The starting design is a 67-residue helical minibinder that rests its second, third and fourth helices against pyridoxamine 5'-phosphate oxidase from Streptomyces. All structures and outcomes here are computed predictions, and none has been confirmed by experiment.

Target sequence, possibly one domain of the enzyme: MALGPDEGLPLLDILTAGRLIHDAPGLPAVRVLRHCRDFGYLVVRVQLTGPPAVFRCPGRLTYQTEWVDPQDHTGWTVTVSGPAQRITNGYQQARYRLMLHAGPQTSHEHLLRIRPDNVTGYRLTRALVA

Starting design: SEEERVKEIAEELKRLLQGGEEERARARALFRSLMKKESLRFVAKIINRLKREFPGFPAAQEELVNN

Here is the predicted structure of the unmutated complex.
Amino acid sequence: MALGPDEGLPLLDILTAGRLIHDAPGLPAVRVLRHCRDFGYLVVRVQLTGPPAVFRCPGRLTYQTEWVDPQDHTGWTVTVSGPAQRITNGYQQARYRLMLHAGPQTSHEHLLRIRPDNVTGYRLTRALVA
Amino acid sequence: SEEERVKEIAEELKRLLQGGEEERARARALFRSLMKKESLRFVAKIINRLKREFPGFPAAQEELVNN
């Protein structure tokens, strides 16, 4: 089911991190550390998980979040996509690091900003007995 | 009346999140039930209302989904 940004983005607010999905060749593997929203943008702090590499942000990113009940594995996902860029401005980095509860910056971390132009939400309806 | 349901549930969550451990556990159970049973749009309306009307919500929101 398709959600507008005003309907889907609030669901991201109760989660701390998700997963980046992209098909750009050669992009380094990353782990999402935390996300936040700022005036309709989604800001994501990522950490490189492989060898040191130059992170070149794709022009468009997809960010998937989920909440899953650990007992029966039901829940939901919200997927957000749109134009994206790496944040390089010093003032913006400092501001977003505060919003993201980040500690001292490391050379393996980057801040990405996504402007959501597509938001979808799905229920996870499989039940598993734990 | 959906607007009234959103108001009532948001007020109940706000009250529970400001309480002790027992109240916060009830808030988690209530919110988990909403996320399983209501439309994602309805859940988003509750979150939006809490953000507008509960100044402590940003600090409390992770508790709603923490296991």

The binder's F31, M35, L40, V43, A44, I47 and V65 cover a hydrophobic patch that includes the target's P10, L11, I14, W67 and W76. Salt bridges surround it: binder R32 and K36 pair with target D69, K36 also with target D72, and binder R41, K51 and E62 with target E7, D13 and R34, respectively. Each step alters the working design, meaning the best so far, and its substitutions are carried forward only if predicted binding improves.

## Step 1: R32S, L34R, V43S

With R32S and L34R in helix 2 and V43S in helix 3, predicted affinity declines sharply. Beforehand, R32 lies against target W67 and pairs with D69, V43 meets target L11, and L34 grazes target R123. The variant cannot be placed reliably on the target. Serine may be too small and polar to replace those contacts, but the three effects cannot be separated.

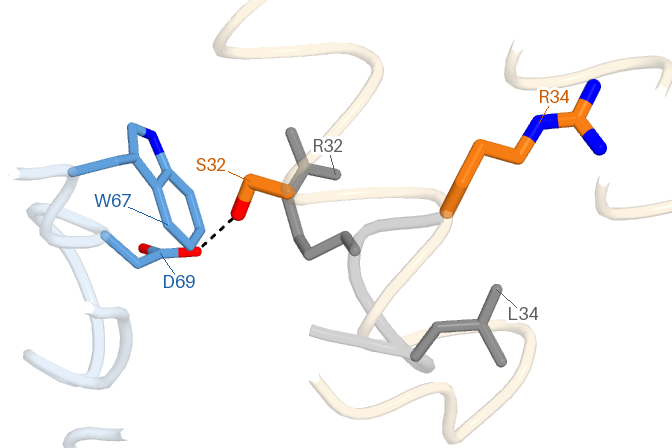
R32S and L34R near target W67 and D69, with old side chains in gray, new ones in orange and target residues in blue. The close-ups each come from a single predicted structure, whose polar contacts are dashed; the discussion ignores those that don't recur across predictions.

## Step 2: G20S, S33E

Predicted binding goes up greatly with G20S in a loop and S33E in helix 2, and both enter the working design. Neither position holds a lasting target contact before or after, yet the binder shifts. F31 gains target W67, and L40 and V43 gain target I14, while M35 leaves target W76 and R123. Glutamate favors helices more than serine does, and serine is less flexible than glycine, so an indirect effect on the fold is plausible.

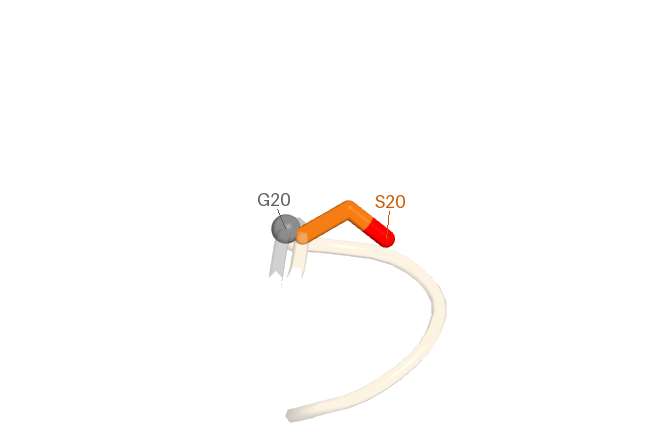
G20S, with the old binder overlaid on the new pose and no target residue near enough to draw.

## Step 3: E8R, K37Q

Set against the working design, the variant with E8R in helix 1 and K37Q in helix 2 is far inferior in modelled binding. Neither site engages the target steadily in either form, so local contacts offer no explanation. The binder moves, however, taking F31 off target W67, and M35 and L40 off target I14.

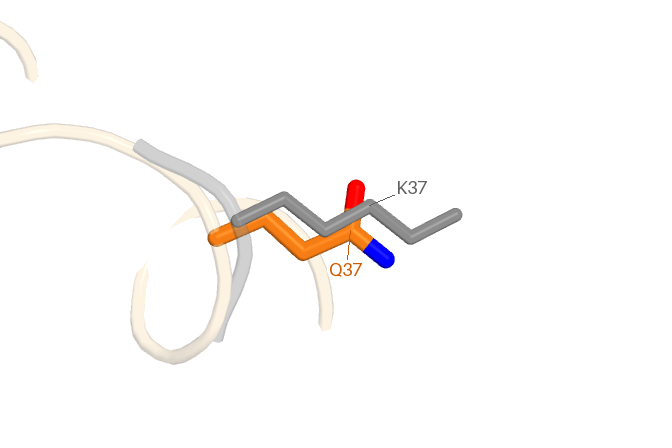
K37Q, with the old binder overlaid on the new pose and no target residue in range.

## Step 4: K36I, Q61R, E62A

Expected affinity falls steeply with K36I in helix 2 and Q61R and E62A in helix 4. In the working design, K36 pairs with target D69 and D72, E62 pairs with target R34, and Q61 hydrogen-bonds to that arginine and to the target backbone at D13 and I14. No dependable pose emerges for the variant, plausibly because it removes complementary charges and adds a positive one near target R34.

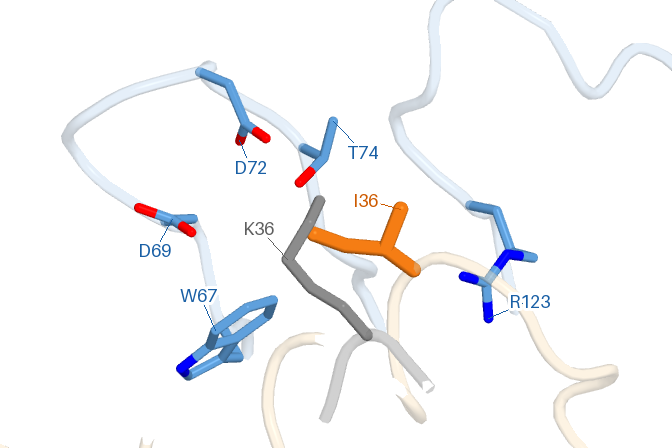
K36I beside target W67, D69, D72, T74 and R123.

## Step 5: I47K, P58L, V65Q

Computed binding goes down with I47K in helix 3 and P58L and V65Q in helix 4. K47 stays against target I14 and adds a hydrogen bond to its backbone. L58 keeps target H101 but loses proline's backbone hydrogen bond to R34, while Q65 keeps target L15 and releases I14. Binder Q61 also loses its bonds to the target backbone, so the new bond apparently fails to repay the losses.

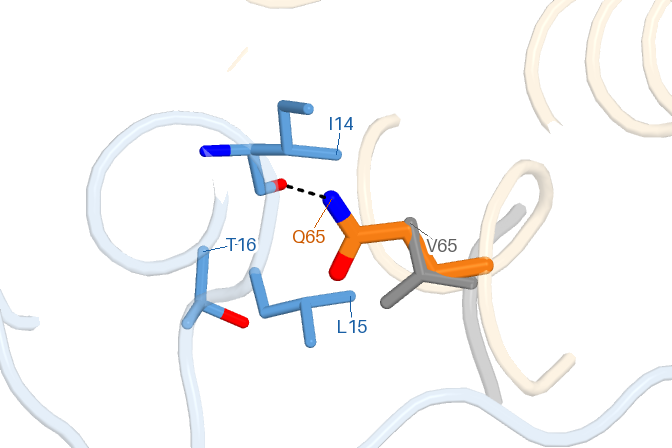
V65Q beside target I14, L15 and T16.

## Step 6: M35W, Q61I, N67L

The M35W, Q61I, N67L variant is predicted to bind far less well than the working design. In helix 2, tryptophan extends methionine's contacts with target I14 and W67 to L11, L15 and W76, but binder F31 loses its own packing. Isoleucine cannot make the side-chain hydrogen bonds of Q61, and the binder's terminal residue leaves target P70. A larger side chain may gain surface at its neighbors' expense.

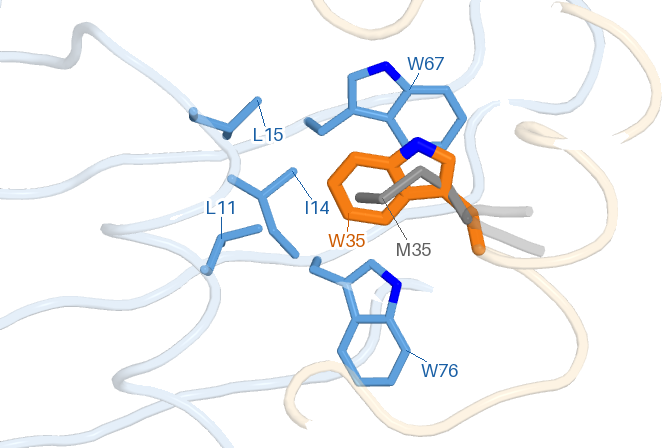
M35W among target L11, I14, L15, W67 and W76.

## Step 7: N48Q, E62S

N48Q in helix 3 and E62S in helix 4 bring a large decline in predicted affinity. As the binder shifts, the longer amide at 48 trades target D13 for P10 and the backbone of D6. Serine at 62, short and uncharged, keeps neither the packing against target T16 nor the salt bridge to R34. Either change could be what unsettles the pose.

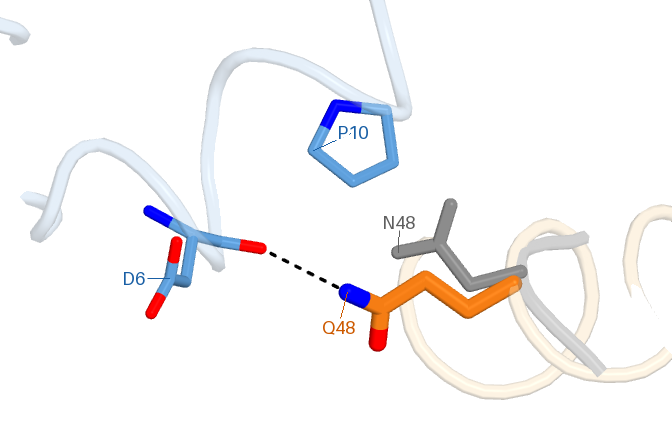
N48Q near target D6 and P10, with the old binder overlaid on the new pose.

## Step 8: P58H, N66H

With P58H in helix 4 and N66H in the tail, modelled binding drops a long way. P58 rests against target H101 and hydrogen-bonds through its backbone to R34, whereas histidine only brushes H101 in a shifted pose. Binder position 66 has no lasting contact either way, which makes the loss of proline the likelier cause.

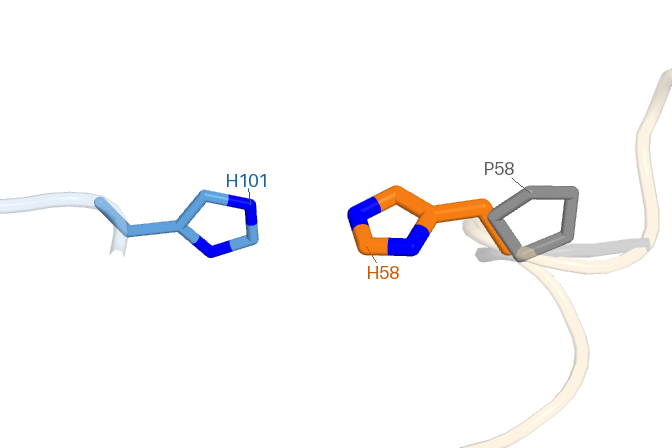
P58H near target H101, with the old binder overlaid on the new pose.

## Step 9: F31R, R41K, N66T

The F31R, R41K, N66T variant is about level with the working design in predicted binding and is not kept. In helix 2, phenylalanine's packing against target I14 and W67 gives way to glancing contact by arginine. Binder position 41 still skims target P10, and 66 remains free. Binder K36 gains contact with target W67, perhaps compensating in part for the missing ring.

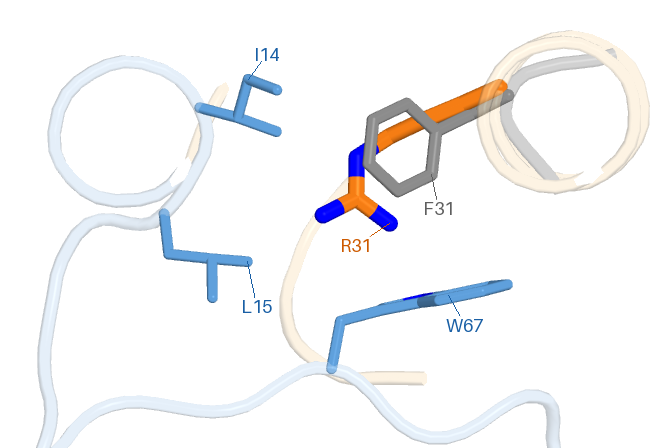
F31R beside target I14, L15 and W67.

## Step 10: R41A, V43K, I47T

Computed affinity declines heavily with R41A, V43K and I47T, all in helix 3. Position 41 remains at the edge of target P10. K43 still meets target I14 but brings a charge to a nonpolar surface, and the smaller T47 scarcely reaches that isoleucine. Binder M35 and V65 lose it too, suggesting that poorer burial of target I14 is the cost.

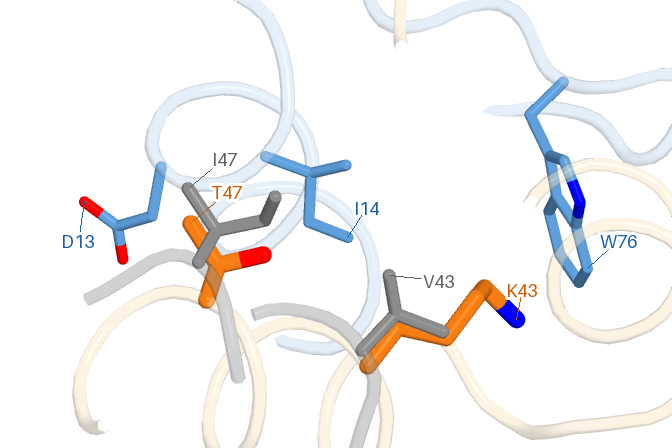
I47T and V43K near target D13, I14 and W76.

## Step 11: M35L, Q61L, N66Q

Binding is expected to weaken greatly with M35L, Q61L and N66Q. The binder shifts, and its residue 35 leaves target I14 for W76 and R123 while keeping W67. L61 lies against target I14 without any of glutamine's hydrogen bonds, and binder position 66 stays unengaged. Hydrophobic contact seems a poor exchange for that polar network, although M35L may contribute.

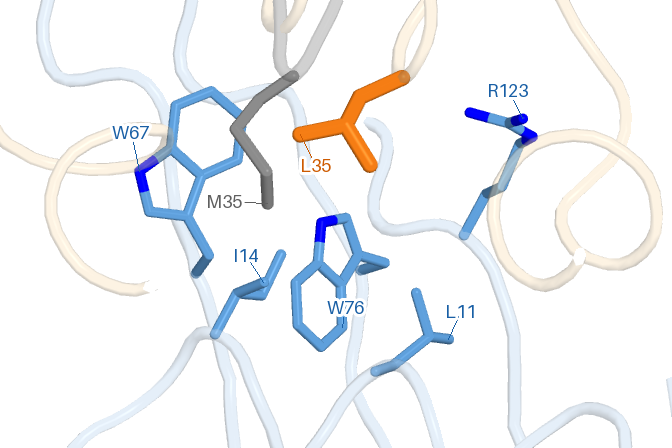
M35L among target L11, I14, W67, W76 and R123.

## Step 12: R32L, N67T

Compared with the working design, the R32L, N67T variant shows much the same modelled binding and is set aside. Leucine in helix 2 covers target W67 and P70 as arginine does, and the terminal threonine keeps asparagine's contact with target P70. In this pose, the nonpolar stem of R32 may matter more than its charge.

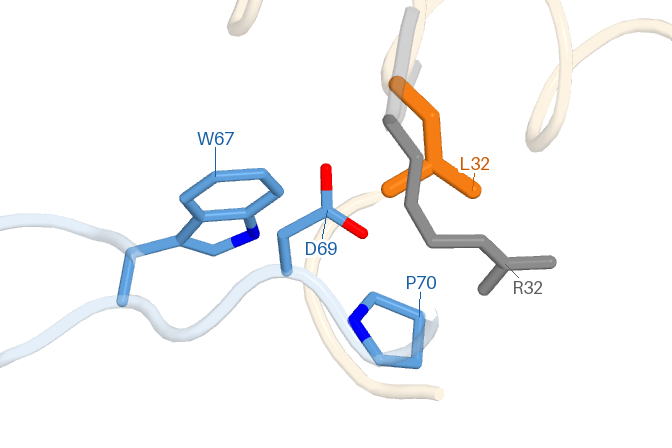
R32L beside target W67, D69 and P70.

## Step 13: V43T, Q61R

Predicted affinity is much lower with V43T and Q61R. Threonine, similar to valine in shape but polar, meets target L11 instead of I14 as the binder moves. R61 keeps the bond to the backbone of target D13, loses those to I14 and R34, and sits close to the positive charge of R34. Repulsion and a less well covered hydrophobic patch could both contribute.

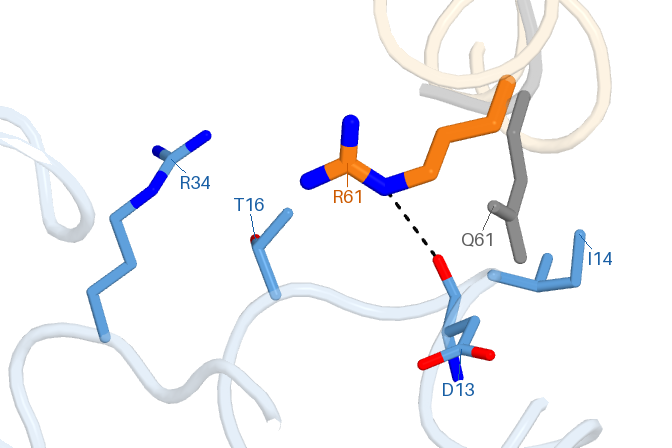
Q61R near target D13, I14, T16 and R34, with the old binder overlaid on the new pose.

## Step 14: K37Q, K51Y, F54W

Computed binding goes up with K37Q, K51Y and F54W, and all three join the working design. In helix 3, K51 hydrogen-bonds to the backbone of target D13; tyrosine instead bonds to the backbone of target M99 and lies against H101. A ring tipped with a hydroxyl suits that mixed site. Binder positions 37 and 54 make no lasting contact before or after, so K51Y is the likeliest contributor, though it is not tested alone.

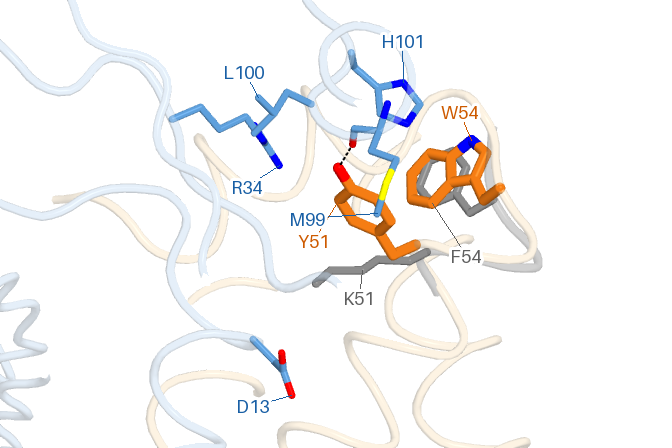
K51Y and F54W with target D13, R34, M99, L100 and H101.

## Step 15: R32H, P58H, Q61I

Against the new working design, the R32H, P58H, Q61I variant is far inferior in predicted binding. R32 by now forms a salt bridge with target D69 and a hydrogen bond with Q71; histidine manages only a hydrogen bond to D69 while staying on W67. In helix 4, H58 loses target R34 and H101, and I61 replaces hydrogen bonding with simple packing. These combined losses may explain why the binder shifts.

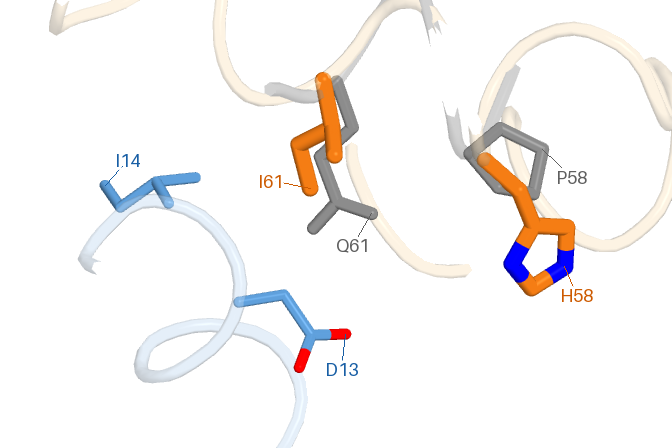
Q61I and P58H with target D13 and I14, the old binder overlaid on the new pose.

## Step 16: V43M, N67I

V43M and N67I produce a steep decline in expected affinity. Where valine sits against target I14, the longer methionine only grazes L11. The binder's terminal residue exchanges contacts with target V68 and P70 for a backbone hydrogen bond to target W67, and the pose changes. Position 43 may need valine's compact shape as well as its hydrophobicity.

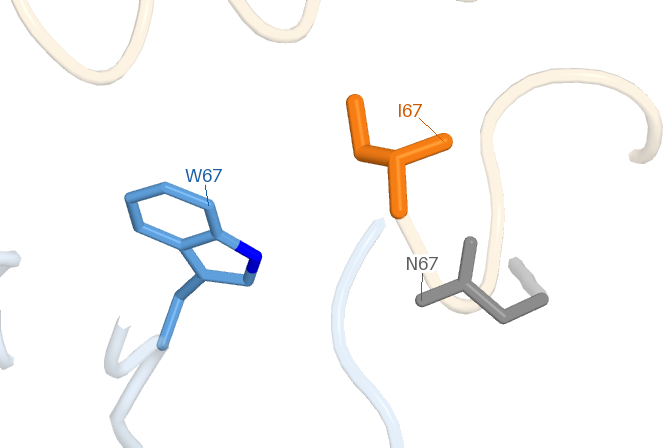
Binder N67I near target W67, with the old binder overlaid on the new pose.

## Step 17: K36R, R41Y, V43Y

Modelled binding falls sharply with K36R, R41Y and V43Y. K36 normally pairs with target D69 and D72 and hydrogen-bonds to T74, while R41 skims target P10 and V43 covers I14. Arginine preserves the charge at 36, so crowding by tyrosine at 43 is a reasonable suspicion, but the variant's placement is too uncertain to show it.

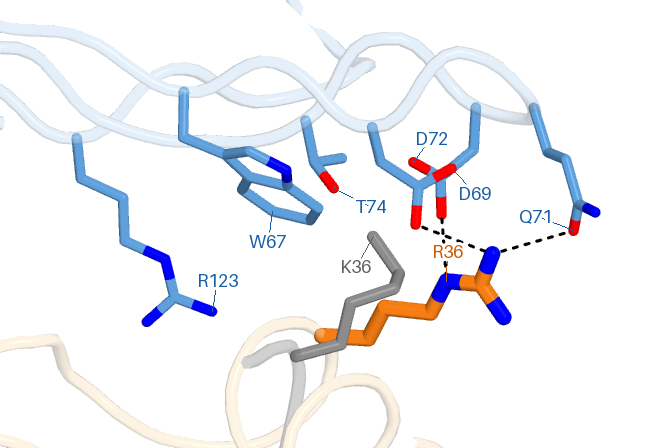
K36R among target W67, D69, Q71, D72, T74 and R123.

## Step 18: F31D, L40K, V65I

The F31D, L40K, V65I variant falls far short of the working design in computed binding. All three original residues touch target I14, and L40 in helix 3 also meets target L11 and W76. No reliable arrangement is found for the variant. V65I is conservative, so the likelier burden is burying the new charges at 31 and 40 against nonpolar surface.

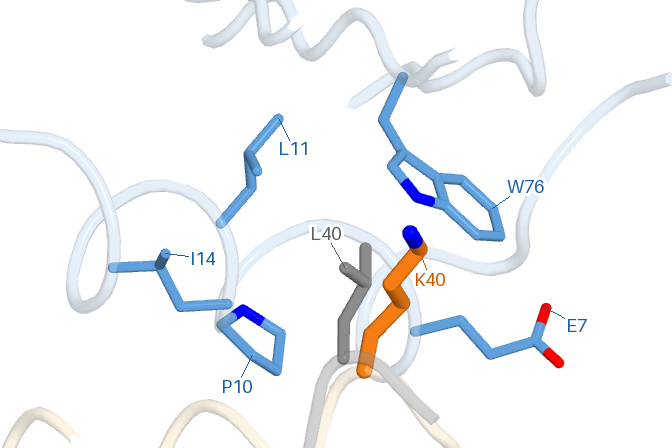
L40K near target E7, P10, L11, I14 and W76, with the variant overlaid on the earlier pose.

## Step 19: R41A, N48K

With R41A and N48K in helix 3, predicted affinity declines greatly. R41 has only slight contact with target P10, whereas N48 lies against target D13 and hydrogen-bonds to it. Lysine might seem a natural partner for that aspartate, yet the variant has no trustworthy pose. The short amide may fit better, although every variant that removes the positive charge at 41 also fares badly.

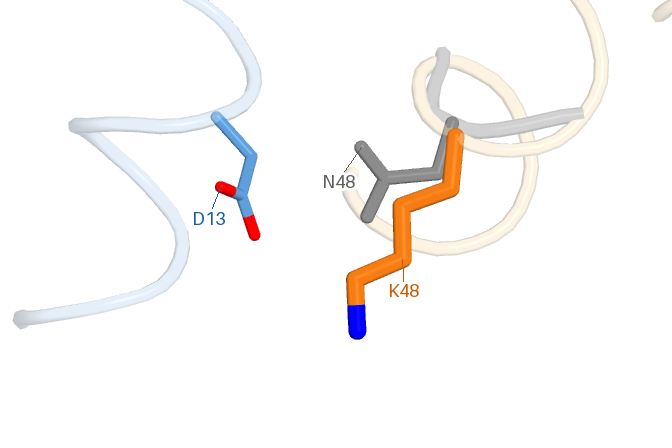
N48K near target D13, with the variant overlaid on the earlier pose.

## The resulting interface

The best design overall comes from step 14. It carries G20S, S33E, K37Q, K51Y and F54W, and is predicted to bind far better than the start.

Final design: SEEERVKEIAEELKRLLQGSEEERARARALFRELMKQESLRFVAKIINRLYREWPGFPAAQEELVNN

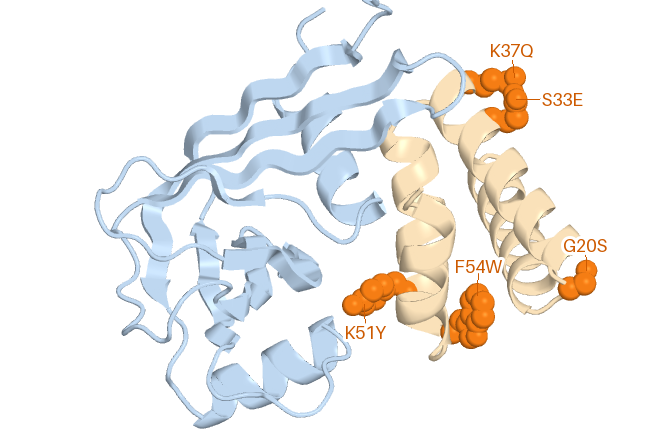
The whole final complex, with the target pale blue, the binder pale orange and side chains that differ from the start as orange spheres.

The predictions favor a binder that surrounds target I14 with nonpolar side chains, here F31, M35, L40, V43, A44, I47 and V65, with some extending to target W67 and W76. Around that center they favor matched polar groups: lysine at 36 for target D69 and D72, a short amide at 48 for target D13, glutamine at 61 for the target backbone at D13 and I14, and glutamate at 62 for target R34. Binder Y51 and P58 extend the interface to target H101. There is some latitude at binder positions 31 and 32, where variants carrying arginine and leucine, respectively, hold level.

Because the substitutions come in groups, the cautions are inferences. The predictions argue against charged residues at binder positions 40, 43 and 47, polar or larger replacements for V43, and giving up P58, Q61 or E62. They also disfavor changes that draw L40 and V43 away from target I14, which can happen even when the substituted residues lie outside the interface.